Side-chain edits in a nanobody against a DUF469 protein

The target is a DUF469 domain-containing protein from Cytophagales.

Target sequence: MKDDKEILFRIEFTRKLTEAEQDVAIDSFIDLLETNGLLWGGGGGLTYIMGGLSHKNDDFFNETKVKNLLLRWVNQTPLAASIDFNIDFSD

Starting nanobody, numbered sequentially along the chain: QVQLQESGGGLVQPGGSLRLSCAASGSTSSIDSRGWYRQAPGKQRELVAAIDSDGSTDYADSVKGRFTISRDNAKNTVYLQMNSLKPEDTAVYYCTAGDTELPRVYWGQGTQVTVSS

Predicted starting complex, target first:
């Protein structure tokens, strides 16, 4: 049975980060995910991160809770500027 | 568009209590999480308390046991009951509202809380 519980997201940084700043931001983001049992498939660059988030236990996945976690992370992270959940990967 | 209006700040002695209120108006149908942040002079803004629509809450360790966040959905208002206040609680307190559809976080204008003898 296919498991489709996932949130797509894109987070923009306030500016182009240095590699050191990106490492700090990514480490902080990964810490948030691990604390909440979230799995990330995706990547980023010096101006953004994006991808899909799922939960390692499907029964604990809650779309609204994940969105709230990401909104709070962006709001508390000085180098993060915005987030969007309506991601279209087609070009 | 969402407008947030804080009230209830003021001057209080250590050990005292205050209750902050934050009324939301405008296009609030996509607002789920509400919260309070504070910022003291020369310090970074910090989360104080958050409450999601399912009633779950989160608190900063420094206020746990002393502060309580609650919401009244009929009035579109959140409250922060602050008990056993200490001088280190002195800050401007901002309410927030998270819109999961836009998405964005809205901020109030802030209300000053001063805890001093």
């Amino acid at each position: 049975m296919k498991d489709d519980k996932e949130i797509l997201f894109r987070i923009e940084f306030t500016r182009k980060l240095t590699e050191a700043e990106q490492d700090v931001a990514i480490d902080s983001f990964i810490d948030l995910l691990e604390t909440n049992g979230l799995l990330w498939g995706g990547g980023g660059g010096l101006t953004y991160i994006m991808g899909g988030l799922s939960h390692k236990n499907d029964d604990f996945f809650n779309e609204t809770k994940v969105k709230n976690l990401l909104l709070r992370w962006v709001n508390q992270t000085p180098l993060a500027a915005s987030i969007d959940f309506n991601i279209d990967f087609s070009d | 568009q969402v407008q947030l209006q804080e009230s209830g700040g003021g001057l209080v002695q250590p050990g005292g209590s205050l209750r902050l209120s934050c009324a939301a108006s405008g296009s609030t149908s996509s607002i789920d999480s509400r919260g309070w942040y504070r910022q003291a002079p020369g310090k970074q803004r910090e989360l104080v308390a958050a409450i999601d629509s399912d009633g779950s809450t989160d608190y900063a360790d420094s206020v746990k046991g002393r502060f309580t966040i609650s919401r009244d959905n009929a009035k579109n208002t959140v409250y922060l009951q602050m008990n056993s206040l200490k001088p280190e609680d002195t800050a401007v307190y901002y309410c927030t509202a998270g819109d999961t559809e836009l998405p964005r976080v809205y901020w109030g204008q802030g209300t000053q809380v001063t805890v001093s003898s």

Every structure and outcome here is a computed prediction, with no binding measurements behind it.

The first mutant, G98→L + D99→Q in the binder's CDR3 loop, ranks worse than the starting design. Both original residues only graze target L71. Leucine adds bulk where glycine allowed a flexible backbone, and glutamine removes a negative charge. The mutant cannot be placed reliably on the target, so its contacts offer no explanation.

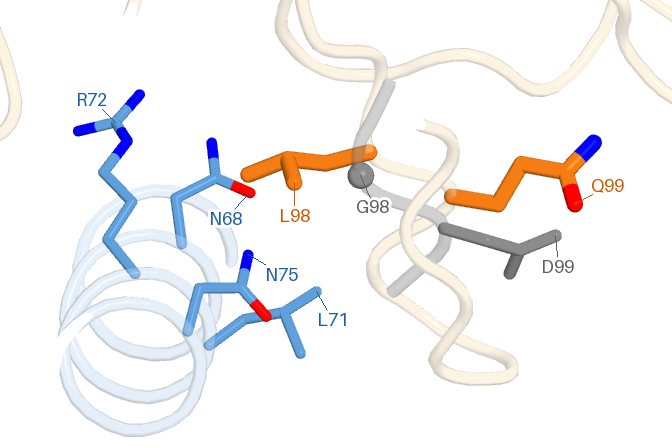
G98→L + D99→Q near target N68, L71, R72 and N75, with old side chains in gray, new ones in orange and target residues in blue. Only one of the repeated predictions is pictured each time, with dashes for its possible hydrogen bonds; a bond that most other predictions lack is treated as absent in the text.

S33→E + S56→T, in CDR1 and CDR2, gives a large predicted gain and becomes the best design so far. Binder S33 rested against N68 and hydrogen-bonded to R72, both on a target helix. Glutamate keeps the N68 contact and forms a salt bridge with R72, which also trades its bridge to binder D52 for one to binder D58. T56 retains serine's hydrogen bond to target K65. Better charge pairing around the arginine is the likely benefit, although the edits are not tested separately.

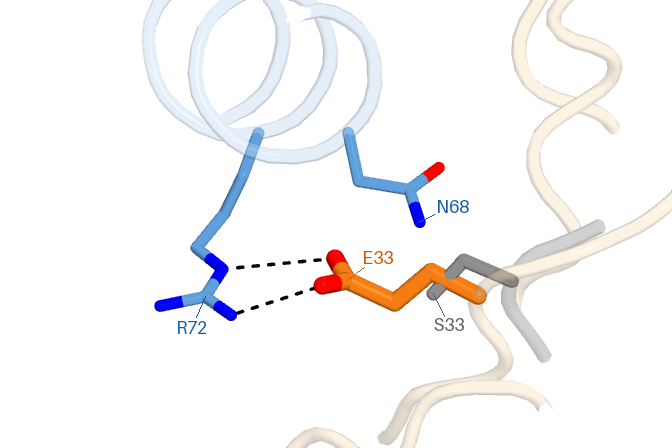
S33→E beside target N68 and R72.

With T100→R + V105→I in CDR3, the nanobody is predicted to bind far more weakly than the best design so far. Binder T100 lay against target K67, and V105 against target L71 and N75. No dependable pose emerges. Arginine beside a lysine could cause repulsion, and isoleucine could crowd the helix.

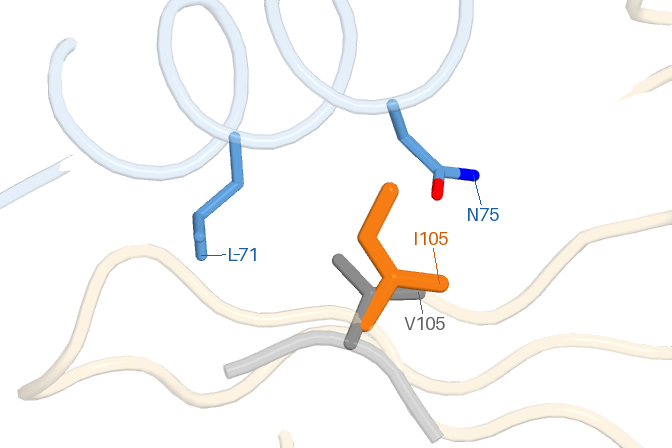
V105→I overlaid on the earlier design's pose, with target L71 and N75.

D32→Y + G98→N, in CDR1 and CDR3, ranks better, and both edits are carried forward. Binder D32 touched target T64 and N68 and hydrogen-bonded to the latter. Tyrosine gives up that bond but spreads across T64, K65 and N68. Binder N98, whose glycine predecessor had little contact, now hydrogen-bonds to target N68, as does binder E33, while T100 settles against target T64 and N68. This closer fit apparently outweighs the loss of the polar links from binder D52, D54 and T56 to target K65.

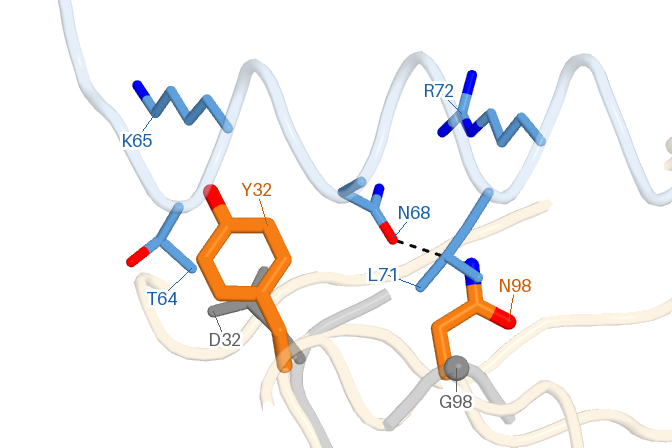
D32→Y + G98→N among target T64, K65, N68, L71 and R72.

The CDR3 pair E101→F + P103→I brings a predicted loss. Binder E101 skimmed target K67, whereas phenylalanine finds no lasting partner. P103 sat on a hydrophobic patch of target L71, I83 and F85, and isoleucine keeps only I83 and F85. Binder T100 also loses target K67. The added hydrophobic bulk seems to buy no extra packing.

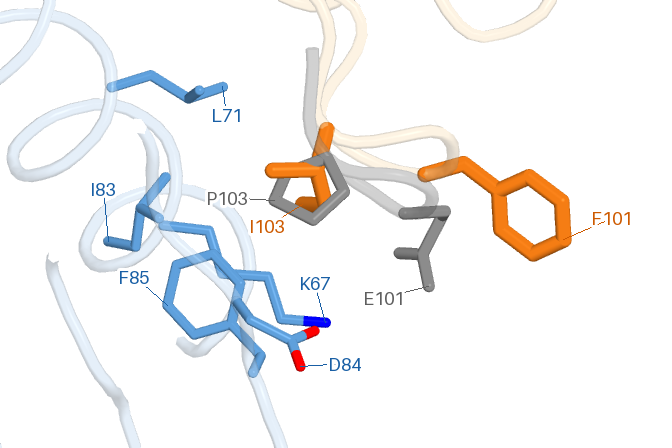
E101→F + P103→I with target K67, L71, I83, D84 and F85.

D54→E + D58→E leaves the ranking about the same and is not adopted. These edits lengthen two CDR2 acids by one carbon each. Position 54 goes from no stable contact to brushing target N62, and E58 preserves the salt bridge with target R72. Charge may matter more than exact length at 58.

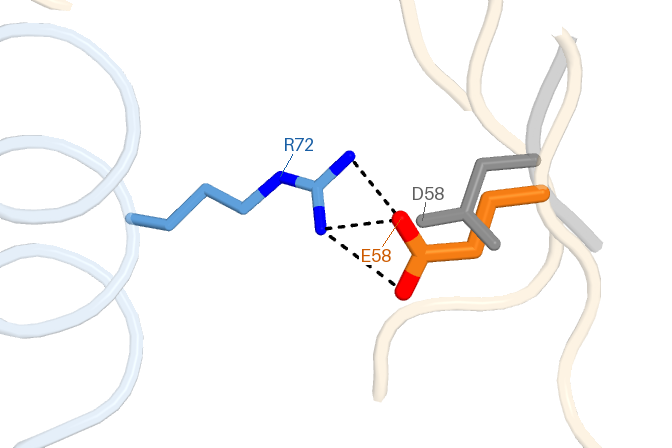
D58→E next to target R72.

D58→W + T100→E ranks far worse. Tryptophan removes an acid that paired with target R72, while glutamate puts a longer, charged side chain where threonine nestled among target T64, K67, N68 and L71. Either could be costly, but the modelled complex is too uncertain to show the new contacts.

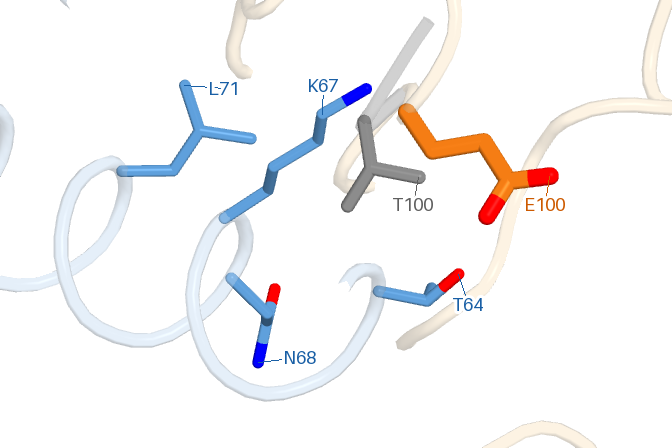
T100→E superimposed on the earlier design's pose, with target T64, K67, N68 and L71.

For E33→Y + D99→I, the result is a large predicted loss. Binder E33 hydrogen-bonded to target N68 and paired with R72, whereas D99 hardly reached target L71. Tyrosine cannot supply that salt bridge, which makes it the more obvious suspect, though there is no trustworthy pose and isoleucine may contribute.

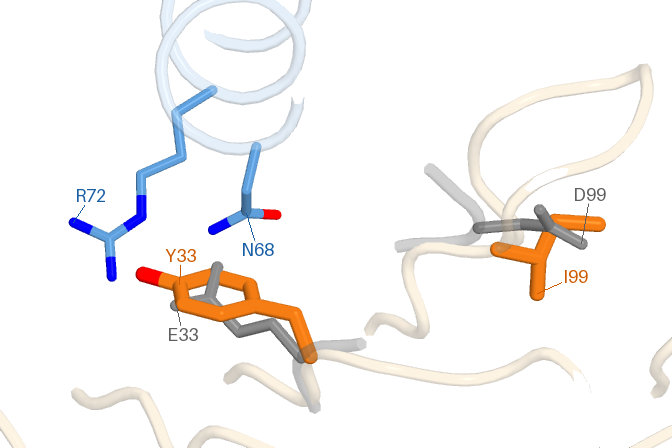
E33→Y + D99→I laid over the earlier design's pose, with target N68 and R72.

The mutant N98→M + P103→M is predicted to bind more weakly. M98 lies against target L71, R72 and N75 but gives up asparagine's hydrogen bond to N68. M103 keeps proline's partners and adds target K67, while framework W107 of the binder loses its hydrogen bond to target N75. Wider packing does not appear to repay the lost polar bonds.

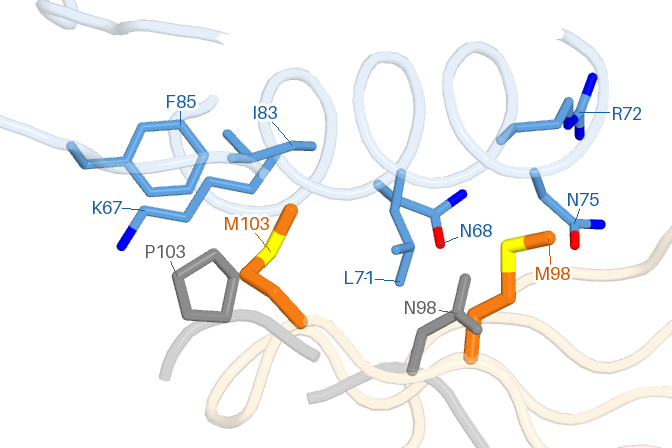
N98→M + P103→M with target K67, N68, L71, R72, N75, I83 and F85.

E33→Y + P103→K ranks far below the best design so far. The binder again loses E33's pairing with target R72, and lysine brings a charge to the position facing target L71, I83 and F85, where shedding its surrounding water would be costly. Both explanations are inferences, since the mutant's placement is unresolved.

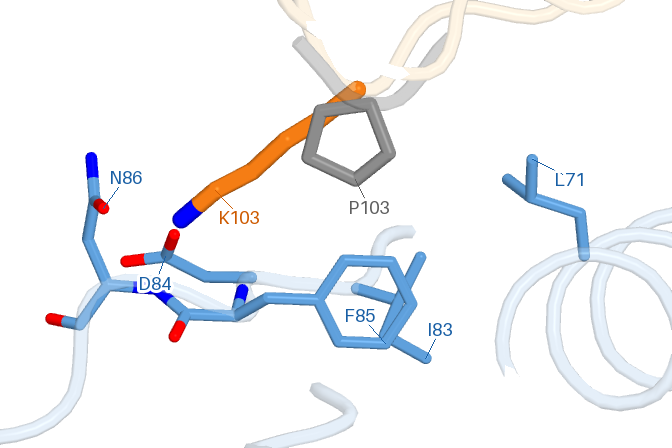
P103→K overlaid on the earlier design's pose, with target L71, I83, D84, F85 and N86.

Combining D58→Y + D99→I produces a large predicted loss. No reliable binding arrangement is found. Binder D99 had only a glancing contact with target L71, but D58 formed a salt bridge with target R72. Tyrosine, like tryptophan earlier, could in principle stack on an arginine, yet neither mutant suggests that a ring can stand in for this acid.

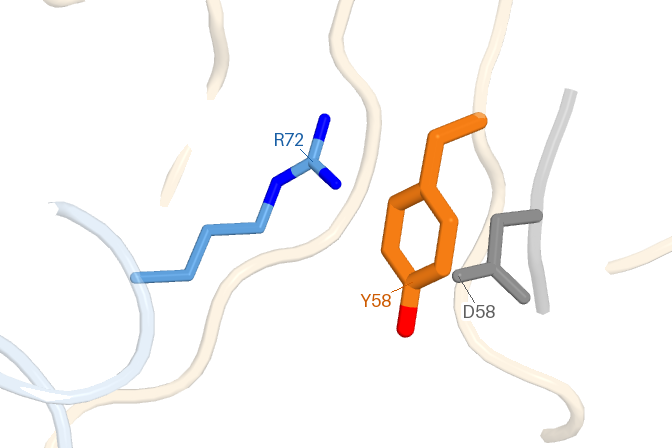
D58→Y beside target R72.

E33→R + D58→Y is predicted to bind much more weakly. The edits remove the binder acids that held target R72, and one puts a positive charge in their place. E33's hydrogen bond to target N68 is also at stake. Repulsion and lost charge pairing are plausible causes, though the prediction settles on no clear pose.

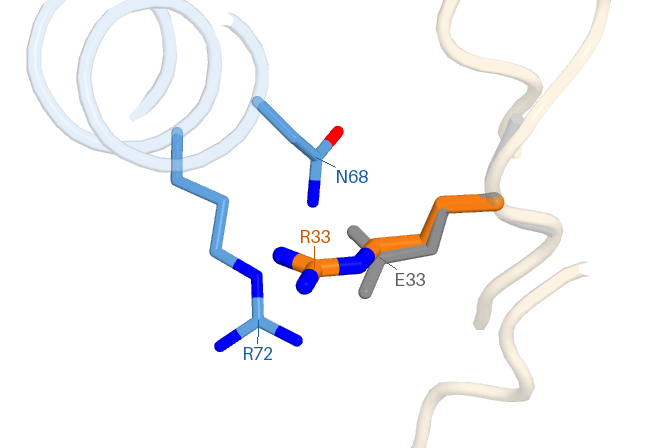
E33→R placed on the earlier design's pose, with target N68 and R72.

T28→I + V105→A is predicted to bind more tightly and becomes the best design so far. Position 28, in CDR1, has no persistent target contact before or after. Valine at 105 pressed on target L71 and N75, which alanine only brushes. Meanwhile binder N98 gains packing against L71 and a hydrogen bond to N75, and the binder's framework Y37 gains packing on N75, although W107 loses its hydrogen bond there. The smaller side chain may let its neighbors approach the helix, but an indirect effect of I28 cannot be excluded.

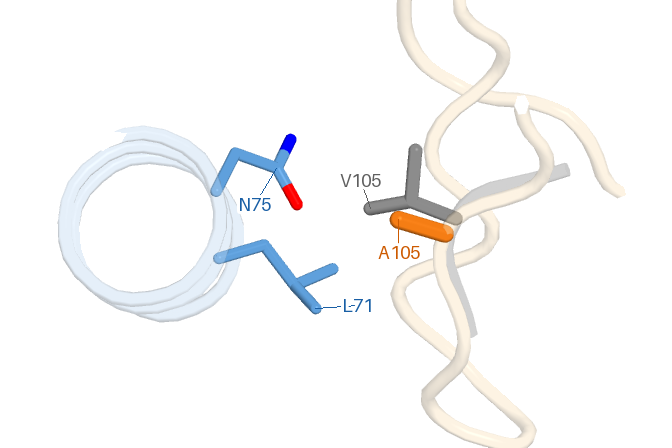
V105→A facing target L71 and N75.

E33→N + R104→G ranks far worse. Asparagine can form hydrogen bonds, but it is shorter than glutamate and lacks the charge that paired with target R72. Binder R104 scarcely met target L71, though glycine there could loosen CDR3. With no credible pose, the cause stays open.

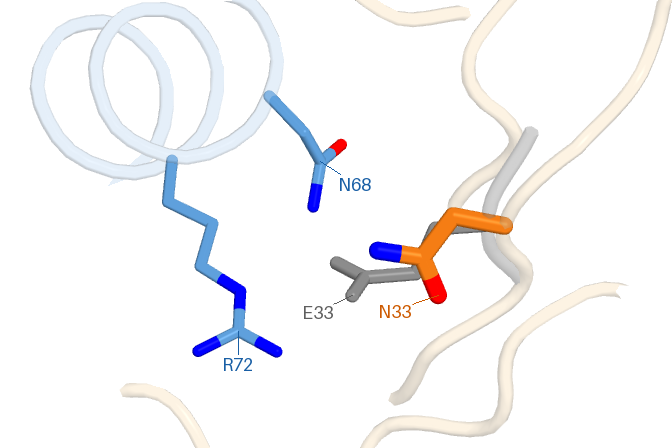
E33→N superimposed on the earlier design's pose, with target N68 and R72.

Y32→E + T100→D leads to a large predicted loss. Binder Y32 covered target T64, K65 and N68, and T100 met target T64, K67 and N68. Acids might look suitable beside those lysines, but the mutant has no well-defined placement. This end of the helix may reward close packing more than added negative charge.

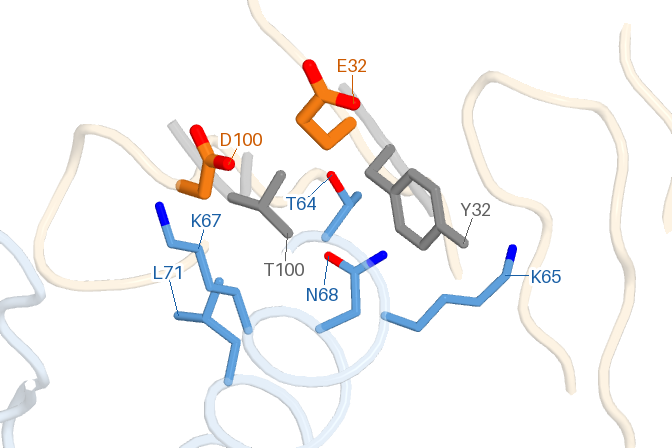
Y32→E + T100→D near target T64, K65, K67, N68 and L71.

With P103→G + R104→Y, predicted binding is essentially unchanged, and the best design so far stays. Proline rested on target L71, I83, D84 and F85, while glycine keeps only faint contact with that patch. Tyrosine at 104 grazes target L71, as arginine did. The contacts do not explain why the lost packing costs so little.

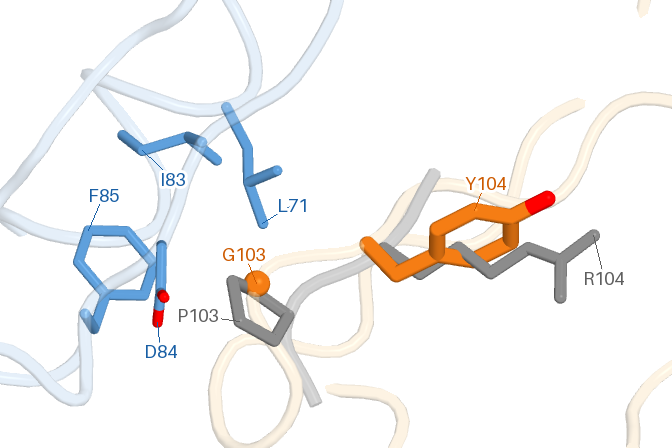
P103→G + R104→Y with target L71, I83, D84 and F85.

D58→Q + R104→S is predicted to bind far more weakly. Glutamine still reaches target R72, but through a hydrogen bond instead of a salt bridge. S104 remains marginal, brushing target L71 and A81. Binder P103 gains a backbone-to-backbone hydrogen bond with target I83 but loses packing on L71 and I83, and binder T100 leaves target T64. Since the similarly sized glutamate was tolerated at 58, the missing charge is a likely factor.

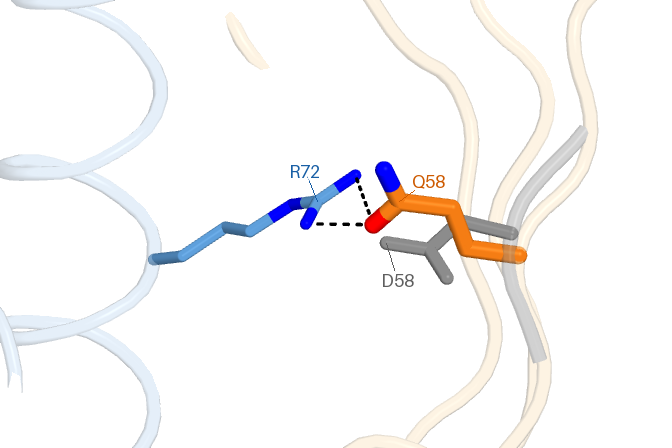
D58→Q next to target R72.

N98→Q + P103→V ranks much worse. Q98 retains asparagine's hydrogen bonds to target N68 and N75 and its packing on L71, and it adds a bond to the N68 backbone and contact with R72. However, V103 keeps target I83 and F85 while losing L71 and D84, binder Y37 loses its hold on target N75, and T100 parts from target T64. A residue can gain contacts while the interface around it deteriorates.

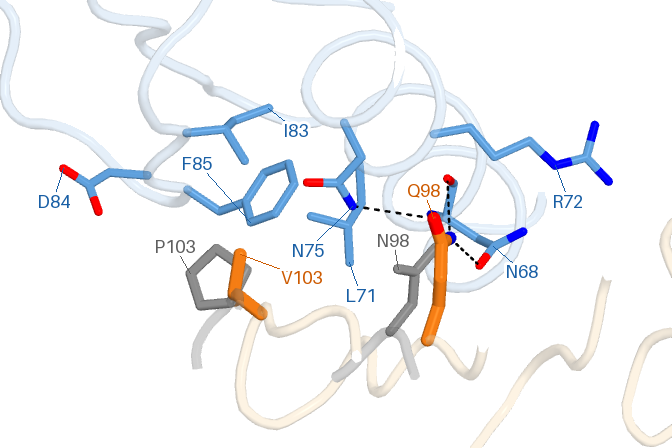
N98→Q + P103→V among target N68, L71, R72, N75, I83, D84 and F85.

Y32→I + A50→H, in CDR1 and CDR2, gives a large predicted loss. Isoleucine keeps tyrosine's contacts with target T64 and N68 but misses K65, and binder T100 loses target T64. Histidine presses against target R72, which alanine hardly reached, and the salt bridge from binder D58 disappears. Bulk at 50 may disturb that charge pair, though the edit at 32 could share the blame.

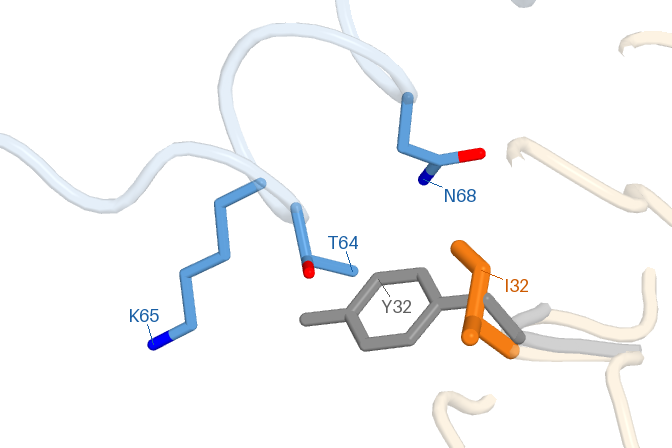
Y32→I beside target T64, K65 and N68.

The best design overall carries T28→I + D32→Y + S33→E + S56→T + G98→N + V105→A. It ranks far better than the start, and its interface is predicted with confidence.

Final sequence: QVQLQESGGGLVQPGGSLRLSCAASGSISSIYERGWYRQAPGKQRELVAAIDSDGTTDYADSVKGRFTISRDNAKNTVYLQMNSLKPEDTAVYYCTANDTELPRAYWGQGTQVTVSS

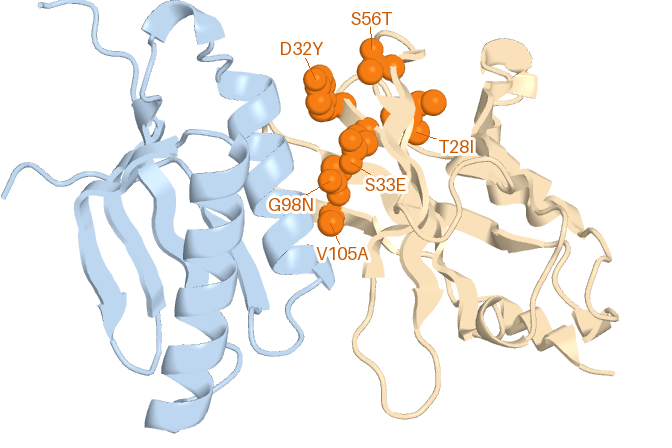
The whole final complex, with the target in pale blue, the binder in pale orange and side chains that differ from the start as orange spheres.

The predictions most consistently favor acids at binder positions 33 and 58 to pair with target R72: glutamate at 33, and aspartate or glutamate at 58. Every mutant that removes either charge ranks far worse. Along the target helix, they favor tyrosine at 32 over T64, K65 and N68, a compact neutral threonine at 100 against T64, K67 and N68, and asparagine at 98 linking N68 and N75. Proline at 103 suits the target's L71, I83 and F85 patch, although glycine is tolerated alongside Y104. The binder's framework completes the surface, with Y37 on target N75 and Q76, L47 on R72, and W107 on N75.

The predictions also lean toward small side chains at binder positions 50 and 105, and away from charge at 100, acids at 32, and larger replacements for N98 or P103. Because every edit came paired with another, these preferences are inferred from combinations.